# An antibody Fv interface with an AlpA family regulator

The target is an AlpA family transcriptional regulator from Actinomycetes, or possibly one domain of it. The site comprises helical surfaces, adjoining loops and the end of the chain.

Target sequence: MTASTARDQLTVSQLCEELQISRSTFYEWRQKGRAPVCLVLPNGSLRIRRRDLDRWLATCEEAA

Starting Fv: VH: EVKLVESGGGLVKPGGSLKLSCAASGFILENSWMSWVRQTPEKRLEWVATIVLFDGYVYSLDSVKGRFTFFRDNARNTLYLQMSSLRSEDTAMYFCSRILYRTYTVYWGQGTLVTVSS VL: DVLMTQTPLSLPVGLGDQASISCRSSQSVVSSSGNSWLEWYLQKPGQSPKLLIYKASNRASGVPDRFSGSGSGTDFTLKISRVEAEDLGVYYCFQSLHLPKTFGGGTKLEIK

Folding the sequences together gives this model.
């Protein structure tokens, strides 16, 4: 992963740290379709684009 | 405008029960990280619990597990703290707070006073 | 539990002076990804706490640039370059990496 790509994408562990959640919470959200959009790499690993996380947070944090 | 208003505090005897409310306006409570923080008479701040969005997973002090129950009423946009088996060390001003991780903004209510005394 | 020790407990200063407040944790509050999960709060008399600094060194929105945070590992410092009357109150450090999350005991900033 290049330095530019690393700044643009998060691993699941990095996402959970930023959101202060457990990995099990994240996978439960994903199973229920409530997690940020994920990229599935050829090896099966997940990545989350920074912009997809920001969009997801904006949706959660918007005023009613 | 985001607002948090705590209520339900009062004077109770040791072993008693009390239900605190945190009424939220200006945002959707179900989609928010919410916390309870208390301030003792000695002005010490103590984190009590964080309630994670959606299903409401709760991380809390061990000393309150089994005595304090945290839950949301999404229809009323209100977070509740049901306290039981209260002890004198639970005496504090109880605040609810909300953190926004996109902007690192933290909102606090004004607090509600709980006094546990014989 | 992670003990957060603040010094001094009381800090009298003159208006316009520099103030420095120390926070020491009994365990590192730096995550494996390098983030310092250390915050500073100010509680003015009669008010709820207000976030000043997050992740050790980032100013929260609306916080004047005379406030700065620094440190890593277990030792953290909040500095106020020129104290103003609106800065008076009690300052708390807070760690959110380890459960239970814990606050320091507070430092009262007051006019001398």
């Amino acid at each position: 992963m290049t330095a530019s790509t690393a700044r643009d994408q998060l691993t699941v562990s990095q996402l959970c740290e930023e959101l202060q959640i457990s990995r099990s919470t994240f996978y439960e959200w994903r199973q229920k379709g409530r997690a940020p959009v994920c990229l599935v790499l050829p090896n099966g690993s997940l990545r989350i684009r920074r912009r997809d996380l920001d969009r997801w947070l904006a949706t959660c944090e918007e005023a009613a | 405008e985001v607002k948090l208003v705590e209520s339900g505090g009062g004077l109770v005897k040791p072993g008693g029960s009390l239900k605190l409310s945190c009424a939220a306006s200006g945002f959707i409570l179900e989609n928010s990280w919410m916390s309870w923080v208390r301030q003792t008479p000695e002005k010490r701040l103590e984190w009590v619990a964080t309630i994670v969005l959606f299903d409401g997973y709760v991380y809390s002090l061990d000393s309150v597990k089994g005595r304090f129950t945290f839950f949301r009423d999404n229809a009323r946009n209100t977070l509740y703290l049901q306290m039981s088996s209260l002890r004198s060390e639970d005496t504090a001003m109880y605040f609810c707070s909300r953190i926004l991780y996109r902007t690192y903004t933290v909102y606090w209510g004004q607090g509600t006073l709980v006094t546990v005394s014989s | 539990d992670v003990l957060m020790t603040q010094t001094p407990l009381s800090l009298p200063v003159g208006l316009g002076d520099q103030a420095s407040i120390s926070c020491r944790s009994s365990q590192s509050v730096v995550s494996s990804s390098g983030n310092s999960w250390l915050e500073w709060y100010l509680q003015k008399p009669g008010q709820s706490p207000k976030l000043l600094i997050y992740k050790a060194s980032n100013r929260a929105s609306g916080v004047p640039d005379r406030f700065s945070g620094s440190g890593s590992g277990t030792d953290f410092t909040l500095k106020i370059s020129r104290v103003e009357a609106e800065d008076l109150g009690v300052y708390y450090c807070f760690q959110s990496l380890h459960l239970p999350k814990t606050f320091g005991g507070g430092t009262k900033l007051e006019i001398k």

All structures and effects on binding are computed estimates, not measurements. HC and LC mark the binder's heavy and light chains, each numbered sequentially; residues without a chain label belong to the target.

## The heavy-chain loops and their light-chain neighbours

HC R98L is predicted to reduce target engagement relative to the starting design. HC Arg98, in CDR-H3, only grazes Glu61, and leucine makes no lasting contact. Removing a positive charge near this glutamate may be the cost.

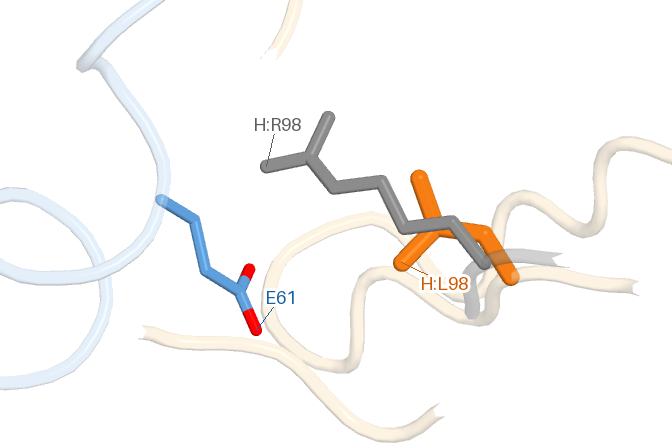
HC R98L beside Glu61, with the old side chain gray, the new one orange and target residues blue. These views use one predicted model apiece and draw its polar contacts as dashes; the discussion ignores those that don't recur across predictions.

HC V52N/Y59L is modelled as a probable impairment. In CDR-H2, HC Val52 rests against Trp29, which the polar asparagine only brushes, and leucine loses the hydrogen bond from HC Tyr59 to the Ser22 backbone. Either loss could be responsible.

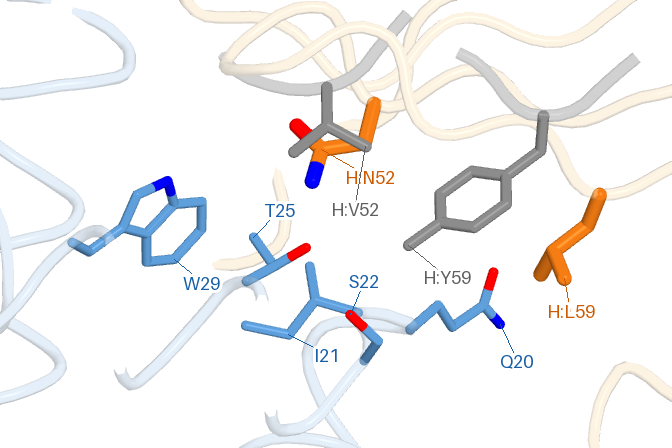
HC V52N/Y59L with Ile21, Ser22, Thr25 and Trp29.

For HC F54Q/LC S31Y, predicted binding is sharply down. The mutations remove an aromatic ring lying against Trp29, Arg34 and Trp56, and a CDR-L1 serine that hydrogen-bonds to Glu17. The variant cannot be placed reliably, so its new contacts are unknown.

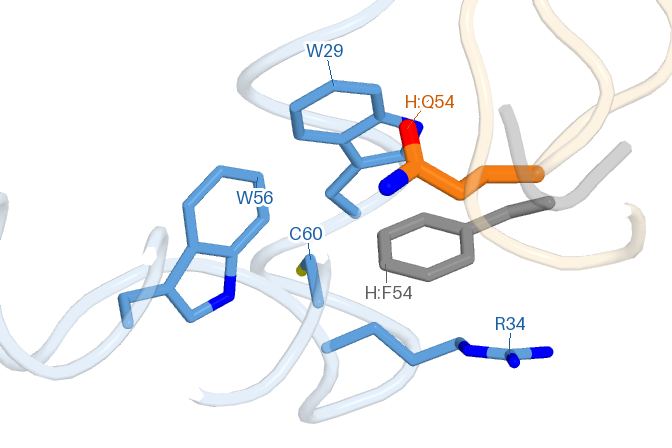
HC F54Q, superimposed on the earlier pose, with Trp29, Arg34 and Trp56.

HC Y101R/LC S31R leaves an about equally good predicted binder, and the starting design is retained. HC Arg101 keeps the tyrosine's contacts with Leu19, Gln20 and Glu61, adding Leu57 packing and a Gln20 hydrogen bond. LC Arg31 touches Glu17 but loses the serine's hydrogen bond, so gains and losses may cancel.

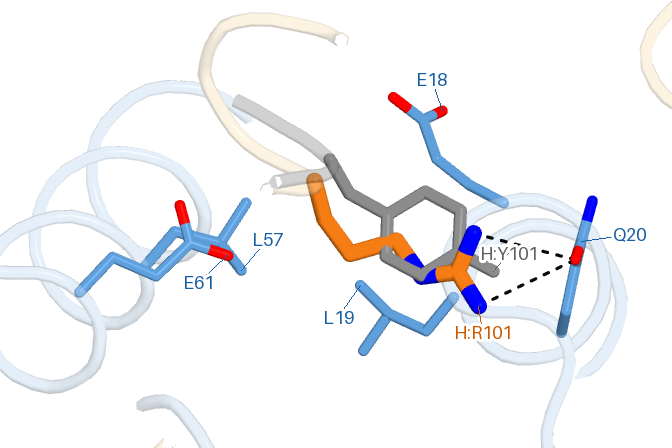
HC Y101R with Leu19, Gln20, Leu57 and Glu61.

With HC V58D/Y101W, affinity is expected to increase, and this variant becomes the running best. HC Trp101 preserves the packing against Leu19 and Gln20 and the backbone hydrogen bond to Glu61, while its larger ring also reaches Leu57. Neither residue at HC position 58 makes a stable contact, which suggests, without proving, that tryptophan supplies the gain.

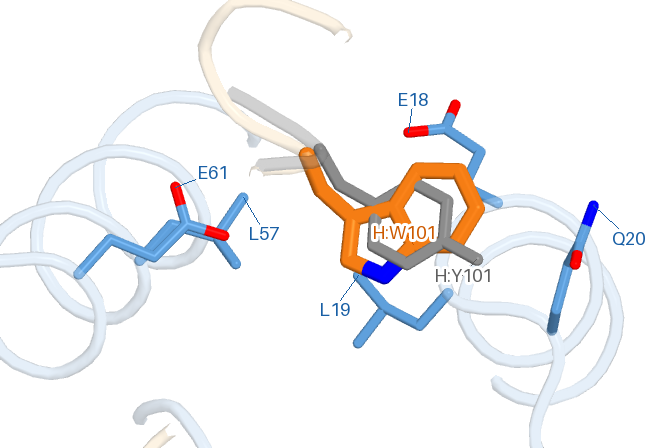
HC Y101W with Leu19, Gln20, Leu57 and Glu61.

HC W101I reduces predicted engagement relative to the running best. Isoleucine retains the Gln20, Leu57 and Glu61 contacts but no longer reaches Leu19, presumably because it cannot span the same surface as an indole.

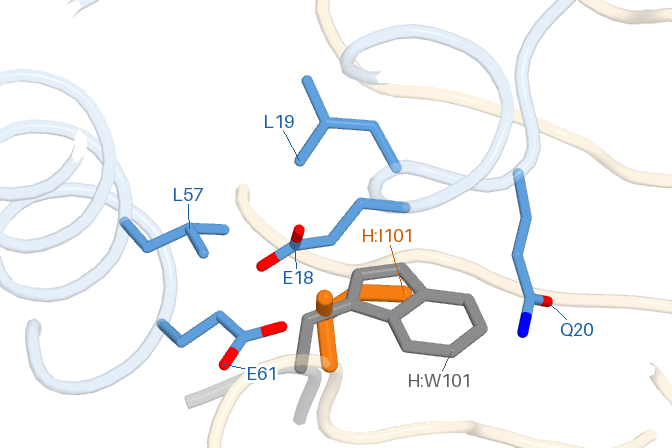
HC W101I with Leu19, Gln20 and Leu57.

HC L100H is a probable impairment in the model. Leucine lies against Glu61, and histidine adds a hydrogen bond to it. Although HC Arg102 also gains a salt bridge there, the backbones of HC Trp101 and HC Arg102 lose their bonds to Glu61. The backbone arrangement may be worth more than the new side-chain interactions.

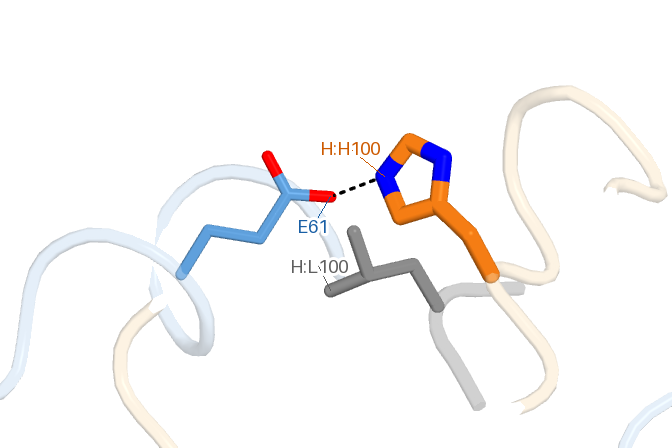
HC L100H beside Glu61.

The prediction for HC W101P/LC N35I is that binding is down. Of the tryptophan's contacts, proline keeps only Leu57, and it has no backbone NH to donate to Glu61. LC Ile35 exchanges the asparagine's Glu17 hydrogen bond for packing against Glu18. Both mutations plausibly contribute.

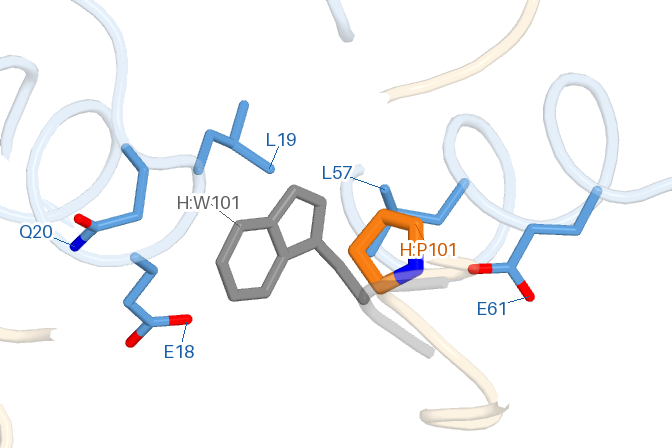
HC W101P with Leu19, Gln20, Leu57 and Glu61.

## The surface around Leu19 and Trp29

HC W33V/Y59Q leaves a much weaker predicted binder. HC Trp33, in CDR-H1, contacts Leu19, Trp29, Trp56 and Leu57 and hydrogen-bonds to the Leu19 backbone; valine maintains none of this. HC Gln59 bonds to the Gln20 backbone in place of the tyrosine's bonds to Ser22. Uncovering the hydrophobic patch is the likelier cause, though the effects are not separated.

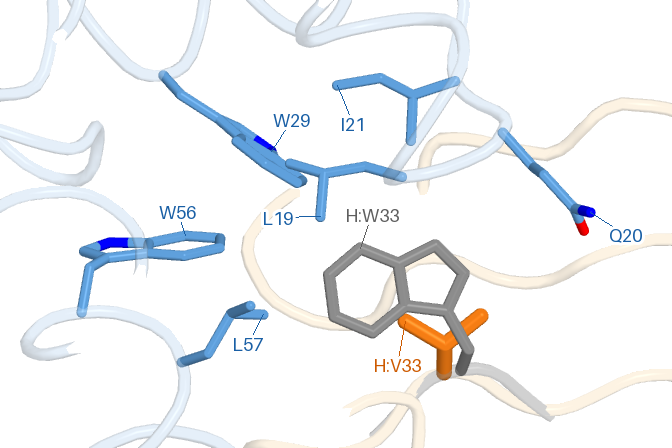
HC W33V with Leu19, Trp29, Trp56 and Leu57.

With HC V52I, affinity is expected to decrease. Valine fits against Ile21 and Trp29, whereas isoleucine only skims them, and HC Trp33 loses its packing with Leu19 and Leu57. One extra carbon appears enough to disturb the neighbouring fit.

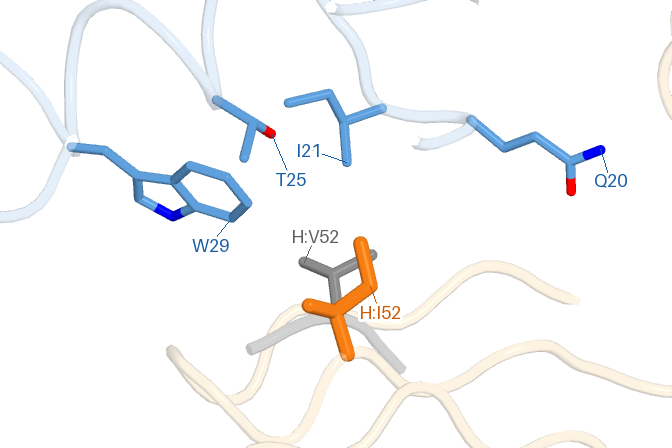
HC V52I with Gln20, Ile21 and Trp29.

## CDR-L3 and the heavy-chain loops

LC K101L greatly reduces modelled engagement. The CDR-L3 lysine hydrogen-bonds to Gln20, which leucine scarcely reaches. LC Ser33, LC Asn35 and LC Trp37 also lose their bonds to Glu17, suggesting that the lysine helps seat the light chain on this polar, acidic surface.

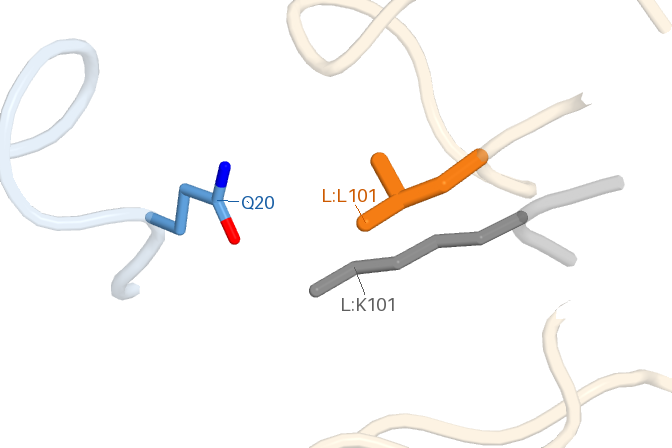
LC K101L beside Gln20.

HC V52Q/R102W is computed to be a severe impairment. It puts a longer, polar residue at the valine's site beside Ile21 and Trp29, and replaces an arginine that contacts Leu57, Ala58 and Glu61. No dependable pose emerges, so the cause remains unassigned.

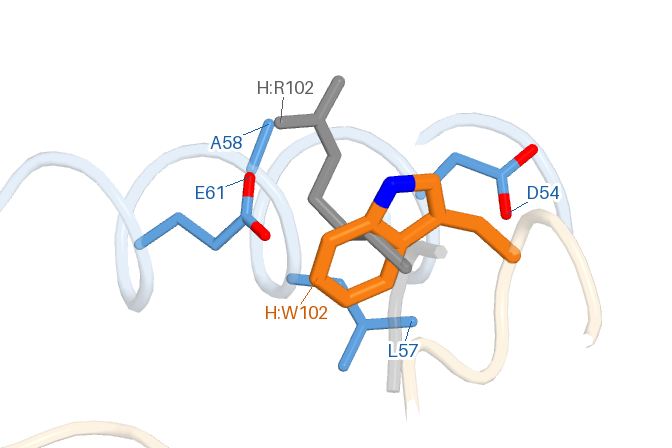
HC R102W with Asp54, Leu57, Ala58 and Glu61.

For LC S96A, predicted binding is roughly flat, and the mutation is not kept. Serine hydrogen-bonds to Gln20 and alanine does so through its backbone, which may make the hydroxyl dispensable.

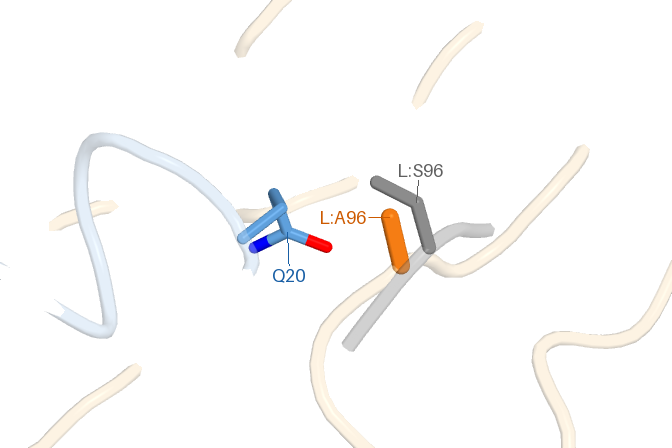
LC S96A beside Gln20.

## Heavy-chain contacts from Leu19 to Arg34

HC W33F/G56P yields a stronger predicted binder and becomes the running best. Phenylalanine still covers Leu19, Trp29 and Trp56, although the Leu57 contact and the Leu19 backbone bond disappear. HC position 56 has no stable contact before or after. The local contacts do not explain the gain; proline might help by stiffening CDR-H2.

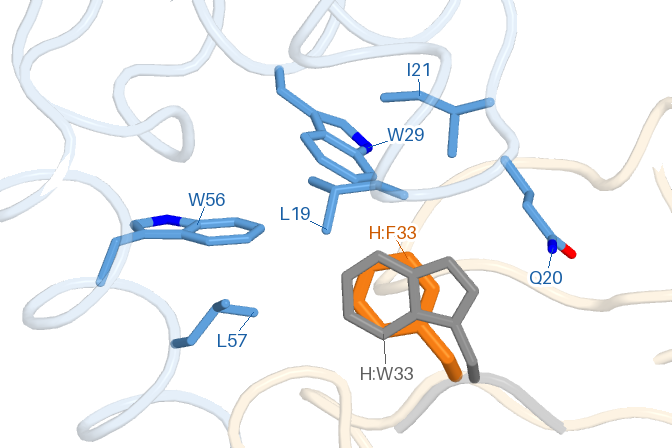
HC W33F with Leu19, Trp29, Trp56 and Leu57.

With HC L53P, affinity is expected to increase, and the mutation is carried forward. Leucine touches Trp29 and Trp56; proline keeps Trp29 and adds a backbone hydrogen bond to it. HC Pro56 now meets Glu28, while HC Asp55 loses both its unfavourable approach to Glu28 and its salt bridge with Lys32. A better-seated loop with less charge repulsion is a plausible explanation.

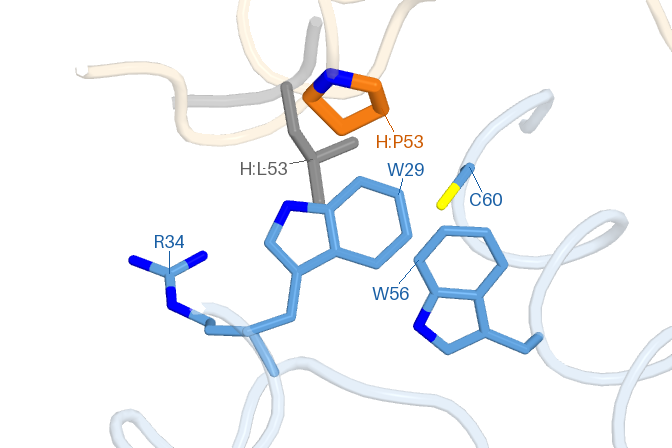
HC L53P with Trp29, Arg34 and Trp56.

HC E30W/F33L strongly reduces predicted engagement relative to the running best. Tryptophan replaces the salt bridge between HC Glu30 and Arg34 with simple packing. Leucine gives up the phenylalanine's hydrophobic contacts and only grazes Leu19 and Ile21. Either loss could be substantial.

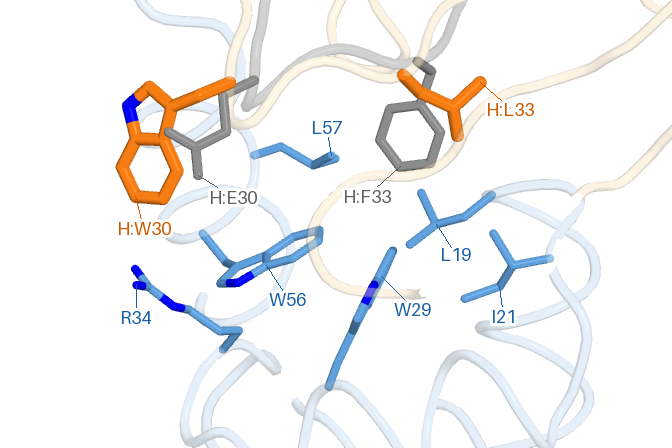
HC E30W/F33L with Leu19, Trp29, Arg34 and Trp56.

HC W101F is modelled as a probable impairment. Phenylalanine contacts the same residues as tryptophan, yet LC Ser33, LC Asn35 and LC Trp37 lose their Glu17 hydrogen bonds. The effect may therefore be indirect, through the position of the light chain.

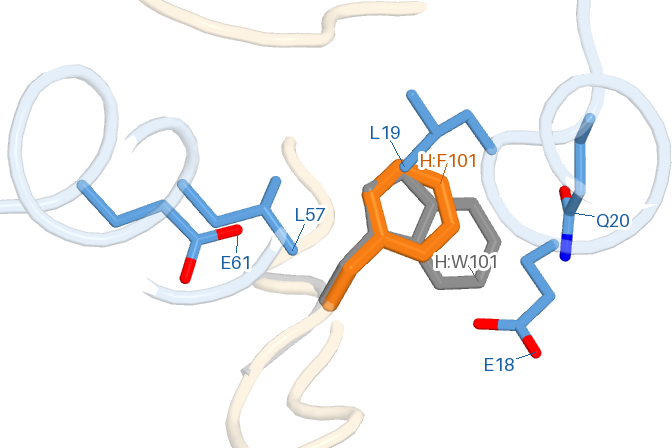
HC W101F with Leu19, Gln20, Leu57 and Glu61.

## The whole interface

The best design overall carries HC W33F/L53P/G56P/V58D/Y101W with an unchanged light chain. It is predicted to bind far better than the starting Fv, and its interface is modelled with confidence.

Final Fv: VH: EVKLVESGGGLVKPGGSLKLSCAASGFILENSFMSWVRQTPEKRLEWVATIVPFDPYDYSLDSVKGRFTFFRDNARNTLYLQMSSLRSEDTAMYFCSRILWRTYTVYWGQGTLVTVSS VL: DVLMTQTPLSLPVGLGDQASISCRSSQSVVSSSGNSWLEWYLQKPGQSPKLLIYKASNRASGVPDRFSGSGSGTDFTLKISRVEAEDLGVYYCFQSLHLPKTFGGGTKLEIK

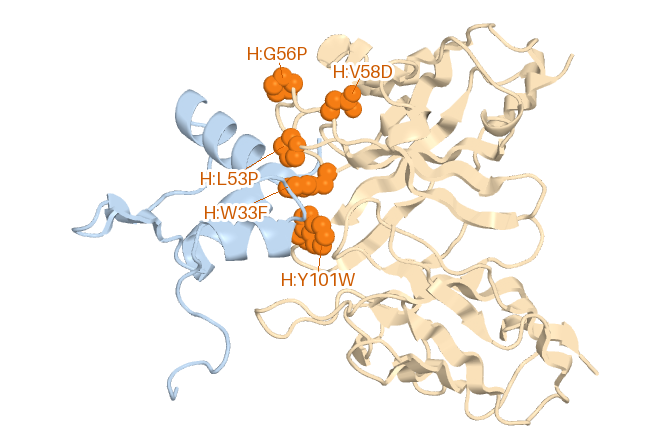
The final complex, with the target pale blue, the binder pale orange and side chains that differ from the start as orange spheres.

On the target's hydrophobic surface, the predictions favor aromatic residues. At HC position 33, phenylalanine or tryptophan covers Leu19, Trp29 and Trp56, while both aliphatic replacements fare much worse, albeit alongside second mutations. At HC position 101, tryptophan spans Leu19, Gln20 and Leu57 and outperforms isoleucine and phenylalanine. Reaching Leu57 is not sufficient, since every replacement tried there does so. Around Trp29, the favored arrangement is a compact HC Val52, HC Pro53 and, on less direct evidence, the ring of HC Phe54.

At the polar margins, the predictions favor CDR-L1 hydrogen-bond donors around Glu17, LC Lys101 at Gln20, a CDR-H3 backbone free to bond to Glu61, and possibly an acidic HC residue 30 opposite Arg34. They argue against extra bulk or polarity at HC position 52, loss of the ring at HC position 33, histidine at HC position 100, and hydrophobic replacement of LC Lys101 or, less certainly, LC Asn35.